Mutating a nanobody against head decoration protein D

The target was bacteriophage lambda head decoration protein D from Seleniivibrio, or possibly one domain of it.

Target sequence: MATVNGVVGTQTITGKTVTDGRHPAVIRTMEFASGAGIIRAGEIIALSTAGKAVSFDPAASDSKKTPVGVCIQDIDTAKDTAGSVAVHGTVMKKSLTVKGTEASSADIAALEANTPVWVY

Starting nanobody (both chains are numbered sequentially, not by an antibody scheme): QVQLQESGGGLVQPGGSLRLSCAASGSVTSDNAMGWYRQTPGNQRELVATIFSDGDTHYADSLKGRFTISRENAENTVYLQMNSLKPEDTAIYYCKYVPPPSPGRYPFYWGQGTQVTVSS

The two are predicted to dock like this:
Amino acid sequence: MATVNGVVGTQTITGKTVTDGRHPAVIRTMEFASGAGIIRAGEIIALSTAGKAVSFDPAASDSKKTPVGVCIQDIDTAKDTAGSVAVHGTVMKKSLTVKGTEASSADIAALEANTPVWVY
Amino acid sequence: QVQLQESGGGLVQPGGSLRLSCAASGSVTSDNAMGWYRQTPGNQRELVATIFSDGDTHYADSLKGRFTISRENAENTVYLQMNSLKPEDTAIYYCKYVPPPSPGRYPFYWGQGTQVTVSS
Repeated sequence: MATVNGVVGTQTITGKTVTDGRHPAVIRTMEFASGAGIIRAGEIIALSTAGKAVSFDPAASDSKKTPVGVCIQDIDTAKDTAGSVAVHGTVMKKSLTVKGTEASSADIAALEANTPVWVY
Repeated sequence: QVQLQESGGGLVQPGGSLRLSCAASGSVTSDNAMGWYRQTPGNQRELVATIFSDGDTHYADSLKGRFTISRENAENTVYLQMNSLKPEDTAIYYCKYVPPPSPGRYPFYWGQGTQVTVSS
């Protein structure tokens, strides 16, 4: 089953699972930069120079080039900037994205090298 | 504060074997993850293998079968047995130590690295 529906308090029937139970994830509530658009579960997250959560950008020359974790929920930053990020533990490789595109092996290496997150 | 002492690197011919070891000391805990990463010039560190204190192991897909990670919990020491070495295994190998997370803190520690060179 796929698609988001309008049922209150539920995610899509094909909702994306990010974390893996092998080494339980530590989830932190983080403040996302306002106006950063919609960030999807599985997006690799970095910090802006102001310390706000943003999408990891491997081409950046500042703090955005360094992952801090993986977003575990969809967040519309125009509506609410608080969001949940896995900062320790295991995550599923198939769920990971960088700027909405499937994470490359280099992106995964950056995540695993810069965080206590393991990609299975 | 955790200190990591790596050893066992060196020059080896293709097809040869090496055993790396890494001893953790200082503020170590019995519940932890330890692992090996490697880095070539111009690239990010990439995961080789991780072993958790409960014995669970995680390997990079490309290295499965040639490398074996193991640990001796009484000594907080992790080993990497590297067999059938190839020139592309030439890298600096780093030990990583990850203690359990605590409220607001999820640190990890690197060793200083040991060089492995595979050439004829």

All structures and outcomes described here were computed, and none was measured in an experiment.

With K to P at position 96 in place, the nanobody was predicted to bind far less well than the starting design, which remained the incumbent. In CDR3, K96 had hydrogen-bonded to the target backbone at E112 and T115, near the end of a helix. Proline cannot donate such bonds and also constrains its own backbone. Either effect could explain why the candidate could not be placed reliably.

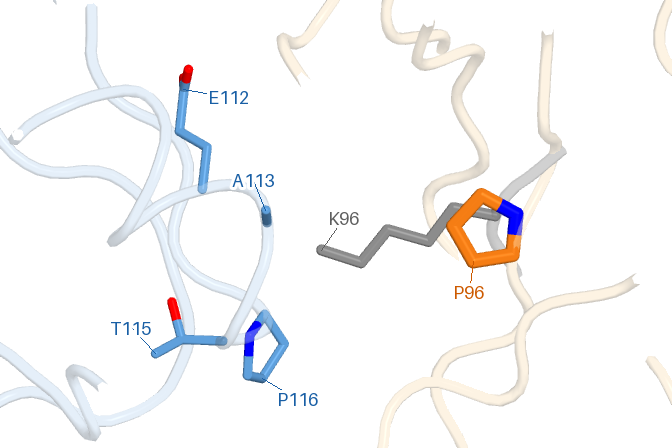
K to P at position 96 is overlaid on the earlier pose near target E112 and T115, with the old side chain gray, the new one orange and target residues blue. Only one of the repeated predictions is pictured each time, with dashes for its possible hydrogen bonds; the text counts only contacts that most of the models share.

Under F to V at position 52, T to V at position 57 and P to T at position 99, predicted binding was much worse, and the bound arrangement became uncertain. In CDR2, F52 had rested against target H23 and W118, while the binder's T57 and P99 only grazed target Y120 and H88. The effects of the three mutations could not be separated.

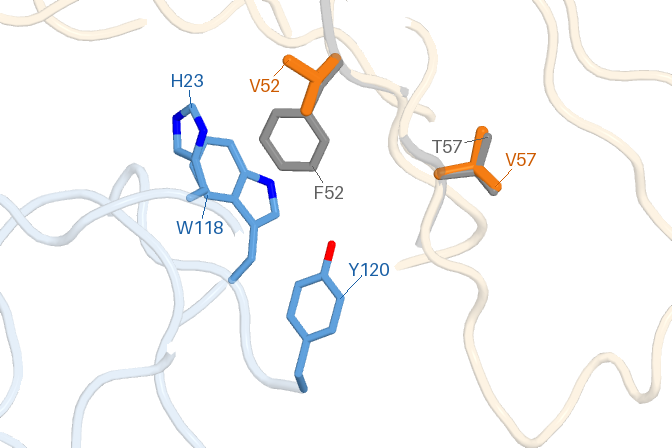
F to V at position 52 and T to V at position 57 are overlaid on the earlier pose near target H23, W118 and Y120.

The combination of T to S at position 57, G to S at position 104 and F to G at position 108 sharply weakened predicted affinity, leaving no trustworthy complex. Of the residues replaced, only F108 in CDR3 had made substantial contact, covering target N114, T115 and P116. Removing its ring was a plausible cause, though not an isolated one.

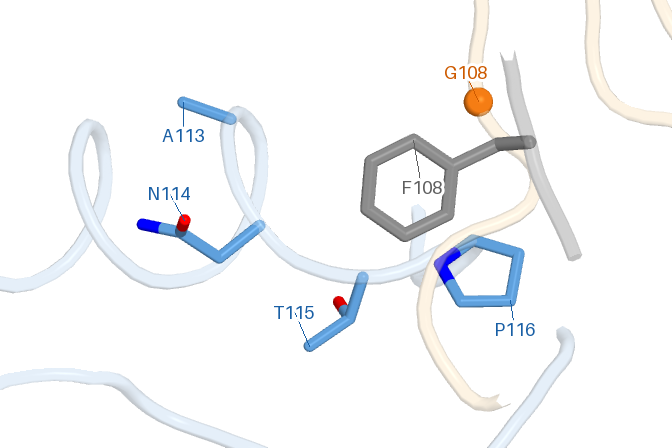
F to G at position 108 is shown beside target N114, T115 and P116.

Applied to the incumbent, H to I at position 58 was about neutral for predicted binding and was not kept. This CDR2 histidine had hydrogen-bonded to the backbone of target V119 and leaned on Y120. Isoleucine lost the bond but touched both W118 and Y120. Nearby, the binder's D56 exchanged its hydrogen bond to Y120 for a salt bridge with target R22, which T57 also engaged through its backbone. Gains and losses apparently balanced.

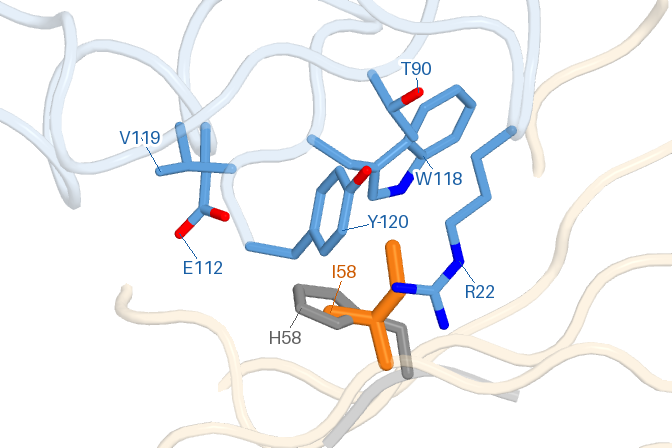
H to I at position 58 is shown with target R22, W118, V119 and Y120.

With D to N at position 31, G to Y at position 104 and F to A at position 108, the nanobody fell far behind the incumbent in the predictions and had no dependable placement. The binder's D31, in CDR1, and G104 had no persistent contacts to lose. Suspicion again fell on position 108, where a methyl group could hardly replace an aromatic ring.

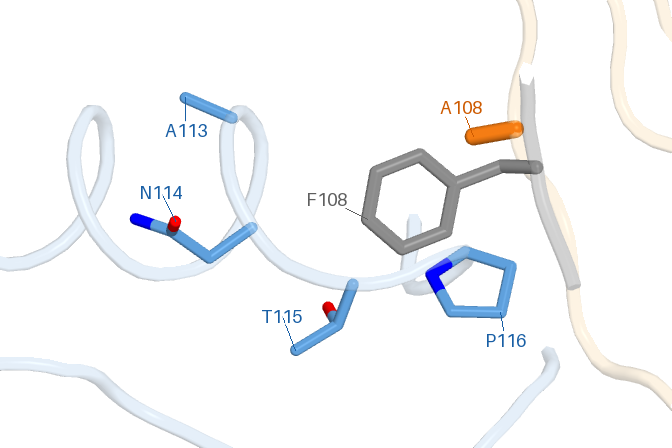
F to A at position 108 is shown beside target N114, T115 and P116.

Under G to Y at position 104, Y to H at position 106 and F to Y at position 108, all in CDR3, modelled binding was much poorer. The new Y108 preserved the ring's contacts and added a hydrogen bond to the backbone of target N114, while Y104 stayed clear of the target. H106, however, lost the tyrosine's contacts with target R28 and V87, making it the likeliest culprit.

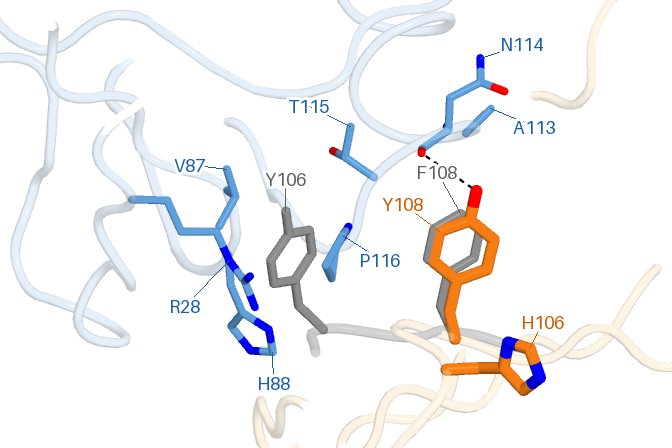
Y to H at position 106 and F to Y at position 108 are shown with target R28, V87, N114 and P116.

Together, F to G at position 52, T to K at position 57 and F to Y at position 108 improved predicted affinity, and this candidate became the incumbent. G52 only brushed target H23, K57 brushed R22, and Y108 hydrogen-bonded to the N114 backbone. The whole nanobody shifted. Framework Y37 moved its hydrogen bond from the backbone of target E112 to the side chain and met W118, while framework L47 left E112 and Q44 traded target A110 for A106. Removing bulk at position 52 may have allowed this reseating, but no mutation could be credited alone.

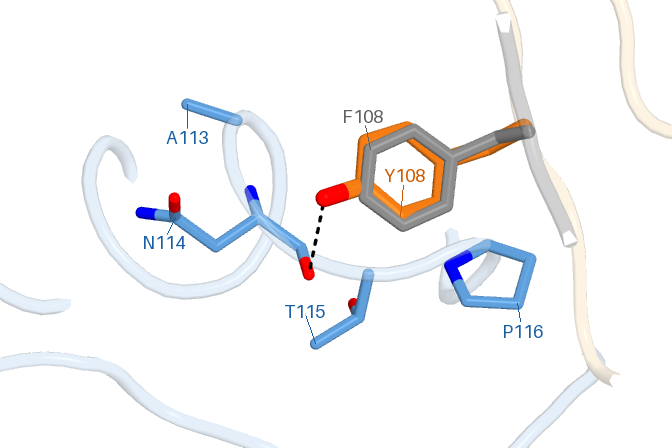
F to Y at position 108 is shown beside target A113, N114, T115 and P116.

Applied to the new incumbent, G to T at position 52, H to M at position 58 and S to N at position 102 strongly disfavored predicted binding. T52 grazed target R22 instead of H23, M58 still lay against Y120, and position 102 remained out of contact. These small differences did not explain the loss.

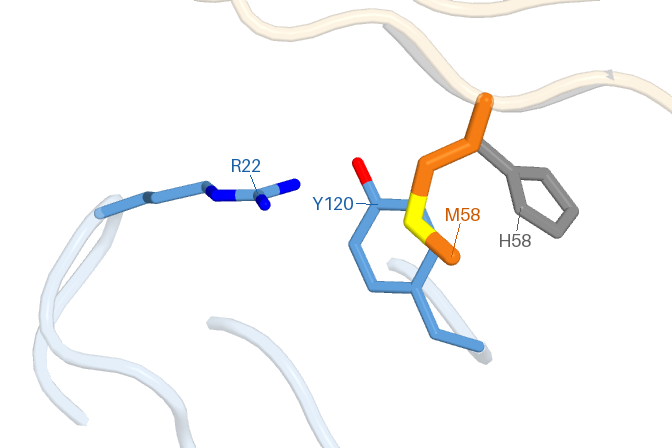
H to M at position 58 is shown near target R22 and Y120, with the old binder overlaid on the new pose.

With K to S at position 96, the nanobody was predicted to underperform the incumbent by a wide margin, and its position was unresolved. In the shifted complex, K96 had bonded to the target backbone at E112, T115 and V117 and lain along W118. Serine was probably too short to do either job. Its failure suggested that proline's rigidity had not been the only problem at this position.

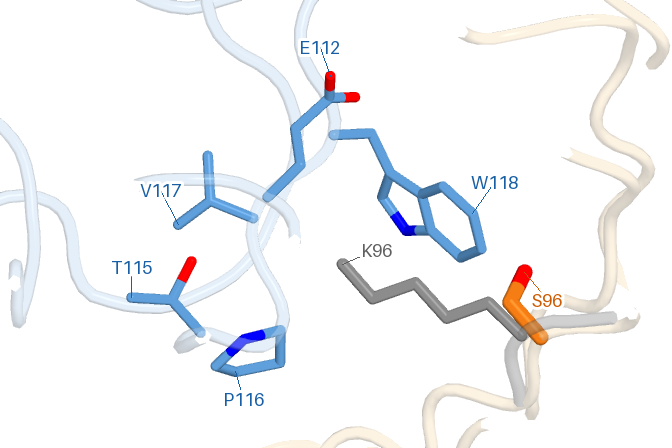
K to S at position 96 is overlaid on the earlier pose near target E112, T115, V117 and W118.

Under Y to F at position 108, predicted binding was essentially unaffected, and the tyrosine stayed. Phenylalanine gave up the hydrogen bond to target N114 but still covered N114, T115 and P116. The hydroxyl therefore seemed dispensable, which pointed to position 52, position 57 or both as the source of the earlier gain.

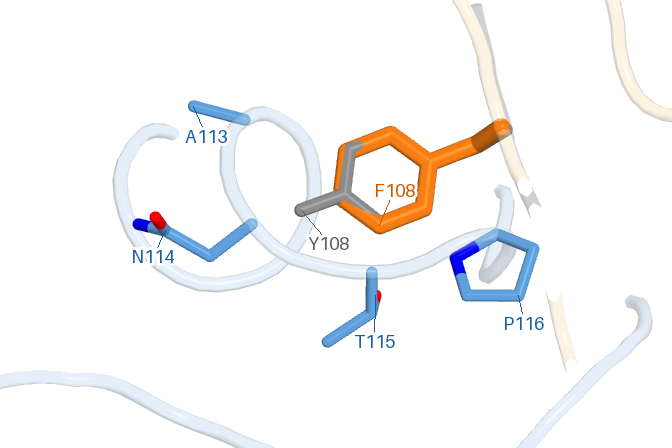
Y to F at position 108 is shown beside target N114, T115 and P116.

The set of K to T at position 57, H to N at position 58 and V to S at position 98 greatly weakened predicted affinity and yielded no reliable complex. The binder's K57 had been peripheral and H58 had touched target Y120, whereas V98 in CDR3 had nestled among target H88, P116 and W118. A small polar serine would suit those rings poorly, although the other mutations may have contributed.

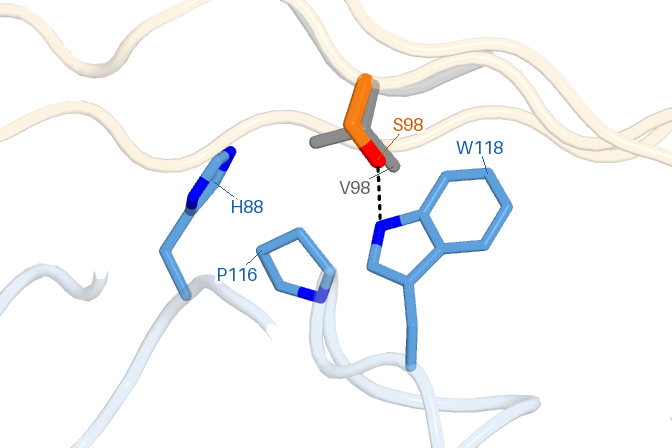
V to S at position 98 is shown among target H88, P116 and W118.

Applied to the incumbent, Y to G at position 106 heavily disfavored binding in the model, with no clear placement on the target. The tyrosine had spanned the target's strand residues V26, R28 and V87 and reached P116. Glycine offered no side chain and probably loosened the loop. Like the earlier histidine candidate, this suggested a need for a large aromatic ring here.

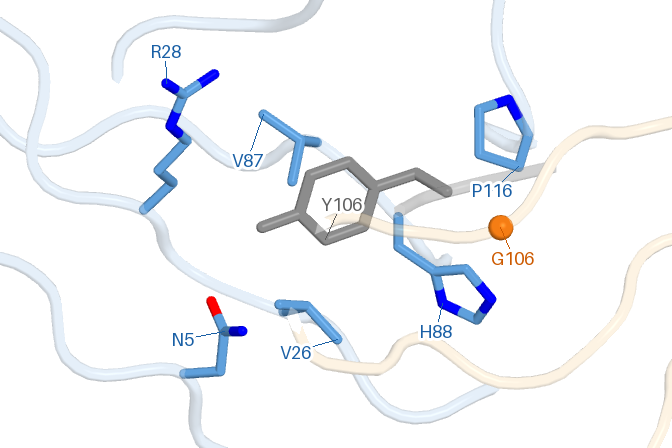
Y to G at position 106 is overlaid on the earlier pose near target V26, R28, V87 and P116.

With V to L at position 98, the nanobody was expected to bind far more weakly than the incumbent and could not be positioned with confidence. Leucine is hydrophobic like valine, but it is longer and branches farther from the backbone. The space among target H88, P116 and W118 apparently demanded a particular shape as well as a nonpolar surface.

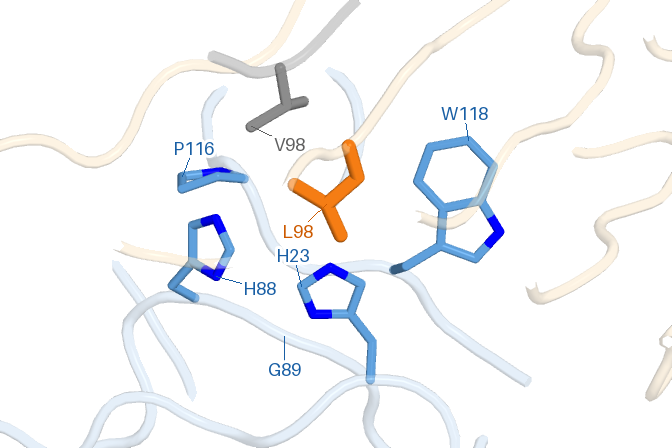
V to L at position 98 is shown among target H88, P116 and W118.

Under A to R at position 33, predicted binding was better, and this candidate took over as incumbent. The CDR1 alanine had touched target H23 and W118. Arginine kept those contacts and added a hydrogen bond to Y120, while framework L47 gained contact with W118. The benefit plausibly came from a long side chain that could lie along aromatic rings and still deliver a donor at its tip.

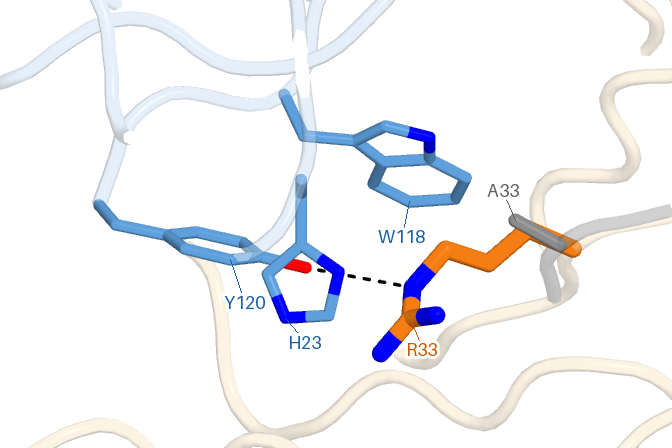
A to R at position 33 is shown with target H23, W118 and Y120.

The mutation of K to N at position 96 severely weakened predicted affinity and left the complex ill defined. Asparagine can donate hydrogen bonds, but it lacks the charge and length of the lysine that had reached the target backbone at E112, T115 and V117. As with serine, polarity alone seemed insufficient.

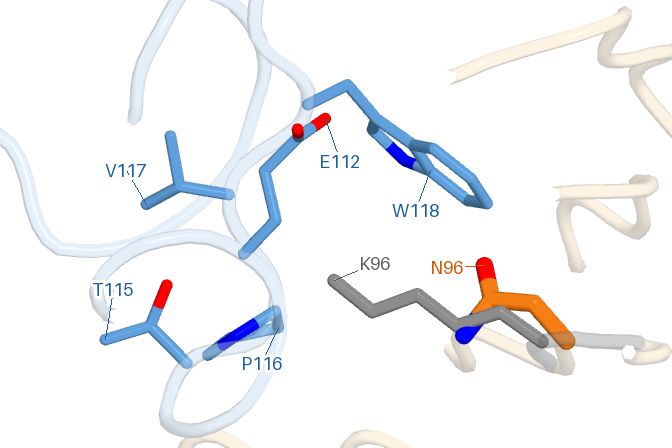
K to N at position 96 is overlaid on the earlier pose near target E112, T115, V117 and W118.

Applied to the incumbent carrying R33, Y to F at position 108 was roughly neutral for predicted binding and was not adopted. As before, the hydrogen bond to target N114 disappeared while the ring stayed on N114, T115 and P116.

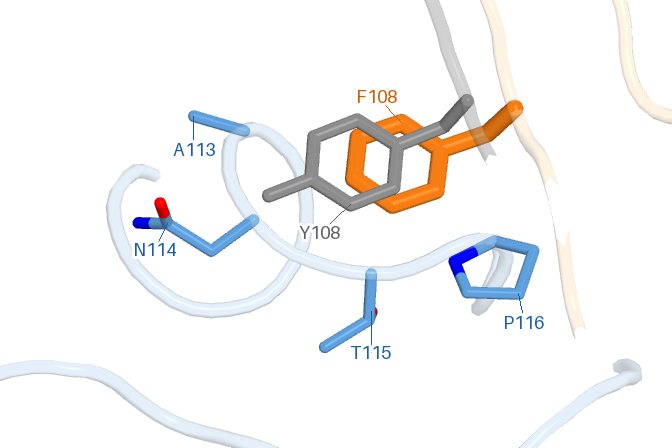
Y to F at position 108 is shown in the R33 design beside target N114, T115 and P116.

With T to W at position 50, K to E at position 57 and P to T at position 99, the nanobody trailed the incumbent badly in the predictions and found no convincing placement. In CDR2, T50 had touched target W118 and hydrogen-bonded to Y120, so tryptophan may have crowded that site. The binder's K57 had no lasting contact, but P99 had bonded through its backbone to target H88, and replacing it may have disturbed CDR3. The cause remained unassigned.

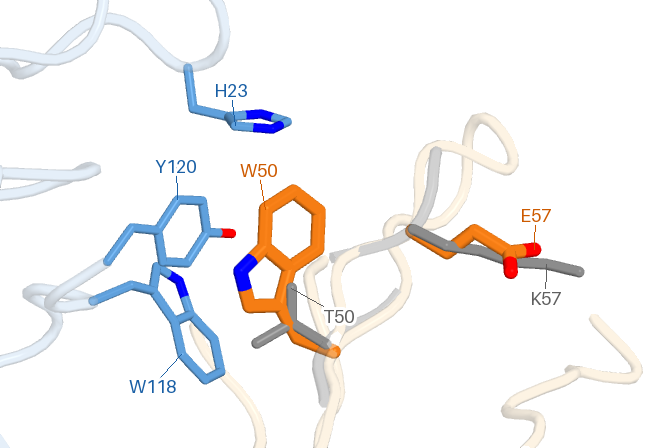
T to W at position 50 and K to E at position 57 are overlaid on the earlier pose near target H23, W118 and Y120.

The best design overall carried A to R at position 33, F to G at position 52, T to K at position 57 and F to Y at position 108. It was predicted to bind better than the starting nanobody, with a confidently modelled interface.

Final sequence: QVQLQESGGGLVQPGGSLRLSCAASGSVTSDNRMGWYRQTPGNQRELVATIGSDGDKHYADSLKGRFTISRENAENTVYLQMNSLKPEDTAIYYCKYVPPPSPGRYPYYWGQGTQVTVSS

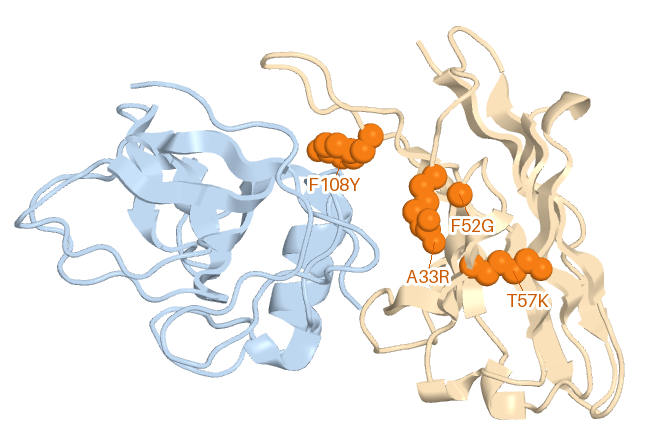
The whole final complex is shown with the target pale blue, the binder pale orange and the side chains that differ from the start as orange spheres.

The predictions favored a binder that engaged the target's final stretch, from E112 to Y120, and the neighboring H23, V26, V87 and H88. They called for lysine at binder position 96 to reach the exposed backbone, a compact valine at 98 against P116 and W118, tyrosine at 106 over V87 and P116, and either phenylalanine or tyrosine at 108. Arginine at 33 was preferred to alanine beside W118 and Y120. Framework Y37, Q44, L47 and W110 also lined the interface, although they were never varied.

Glycine at 52 with lysine at 57 was favored only as part of a combination, and position 58 accepted isoleucine in the starting design. The predictions argued most clearly against shortening K96, enlarging V98 to leucine or stripping the ring from Y106. Less directly, they discouraged small residues at 108 and a bulky one at 50.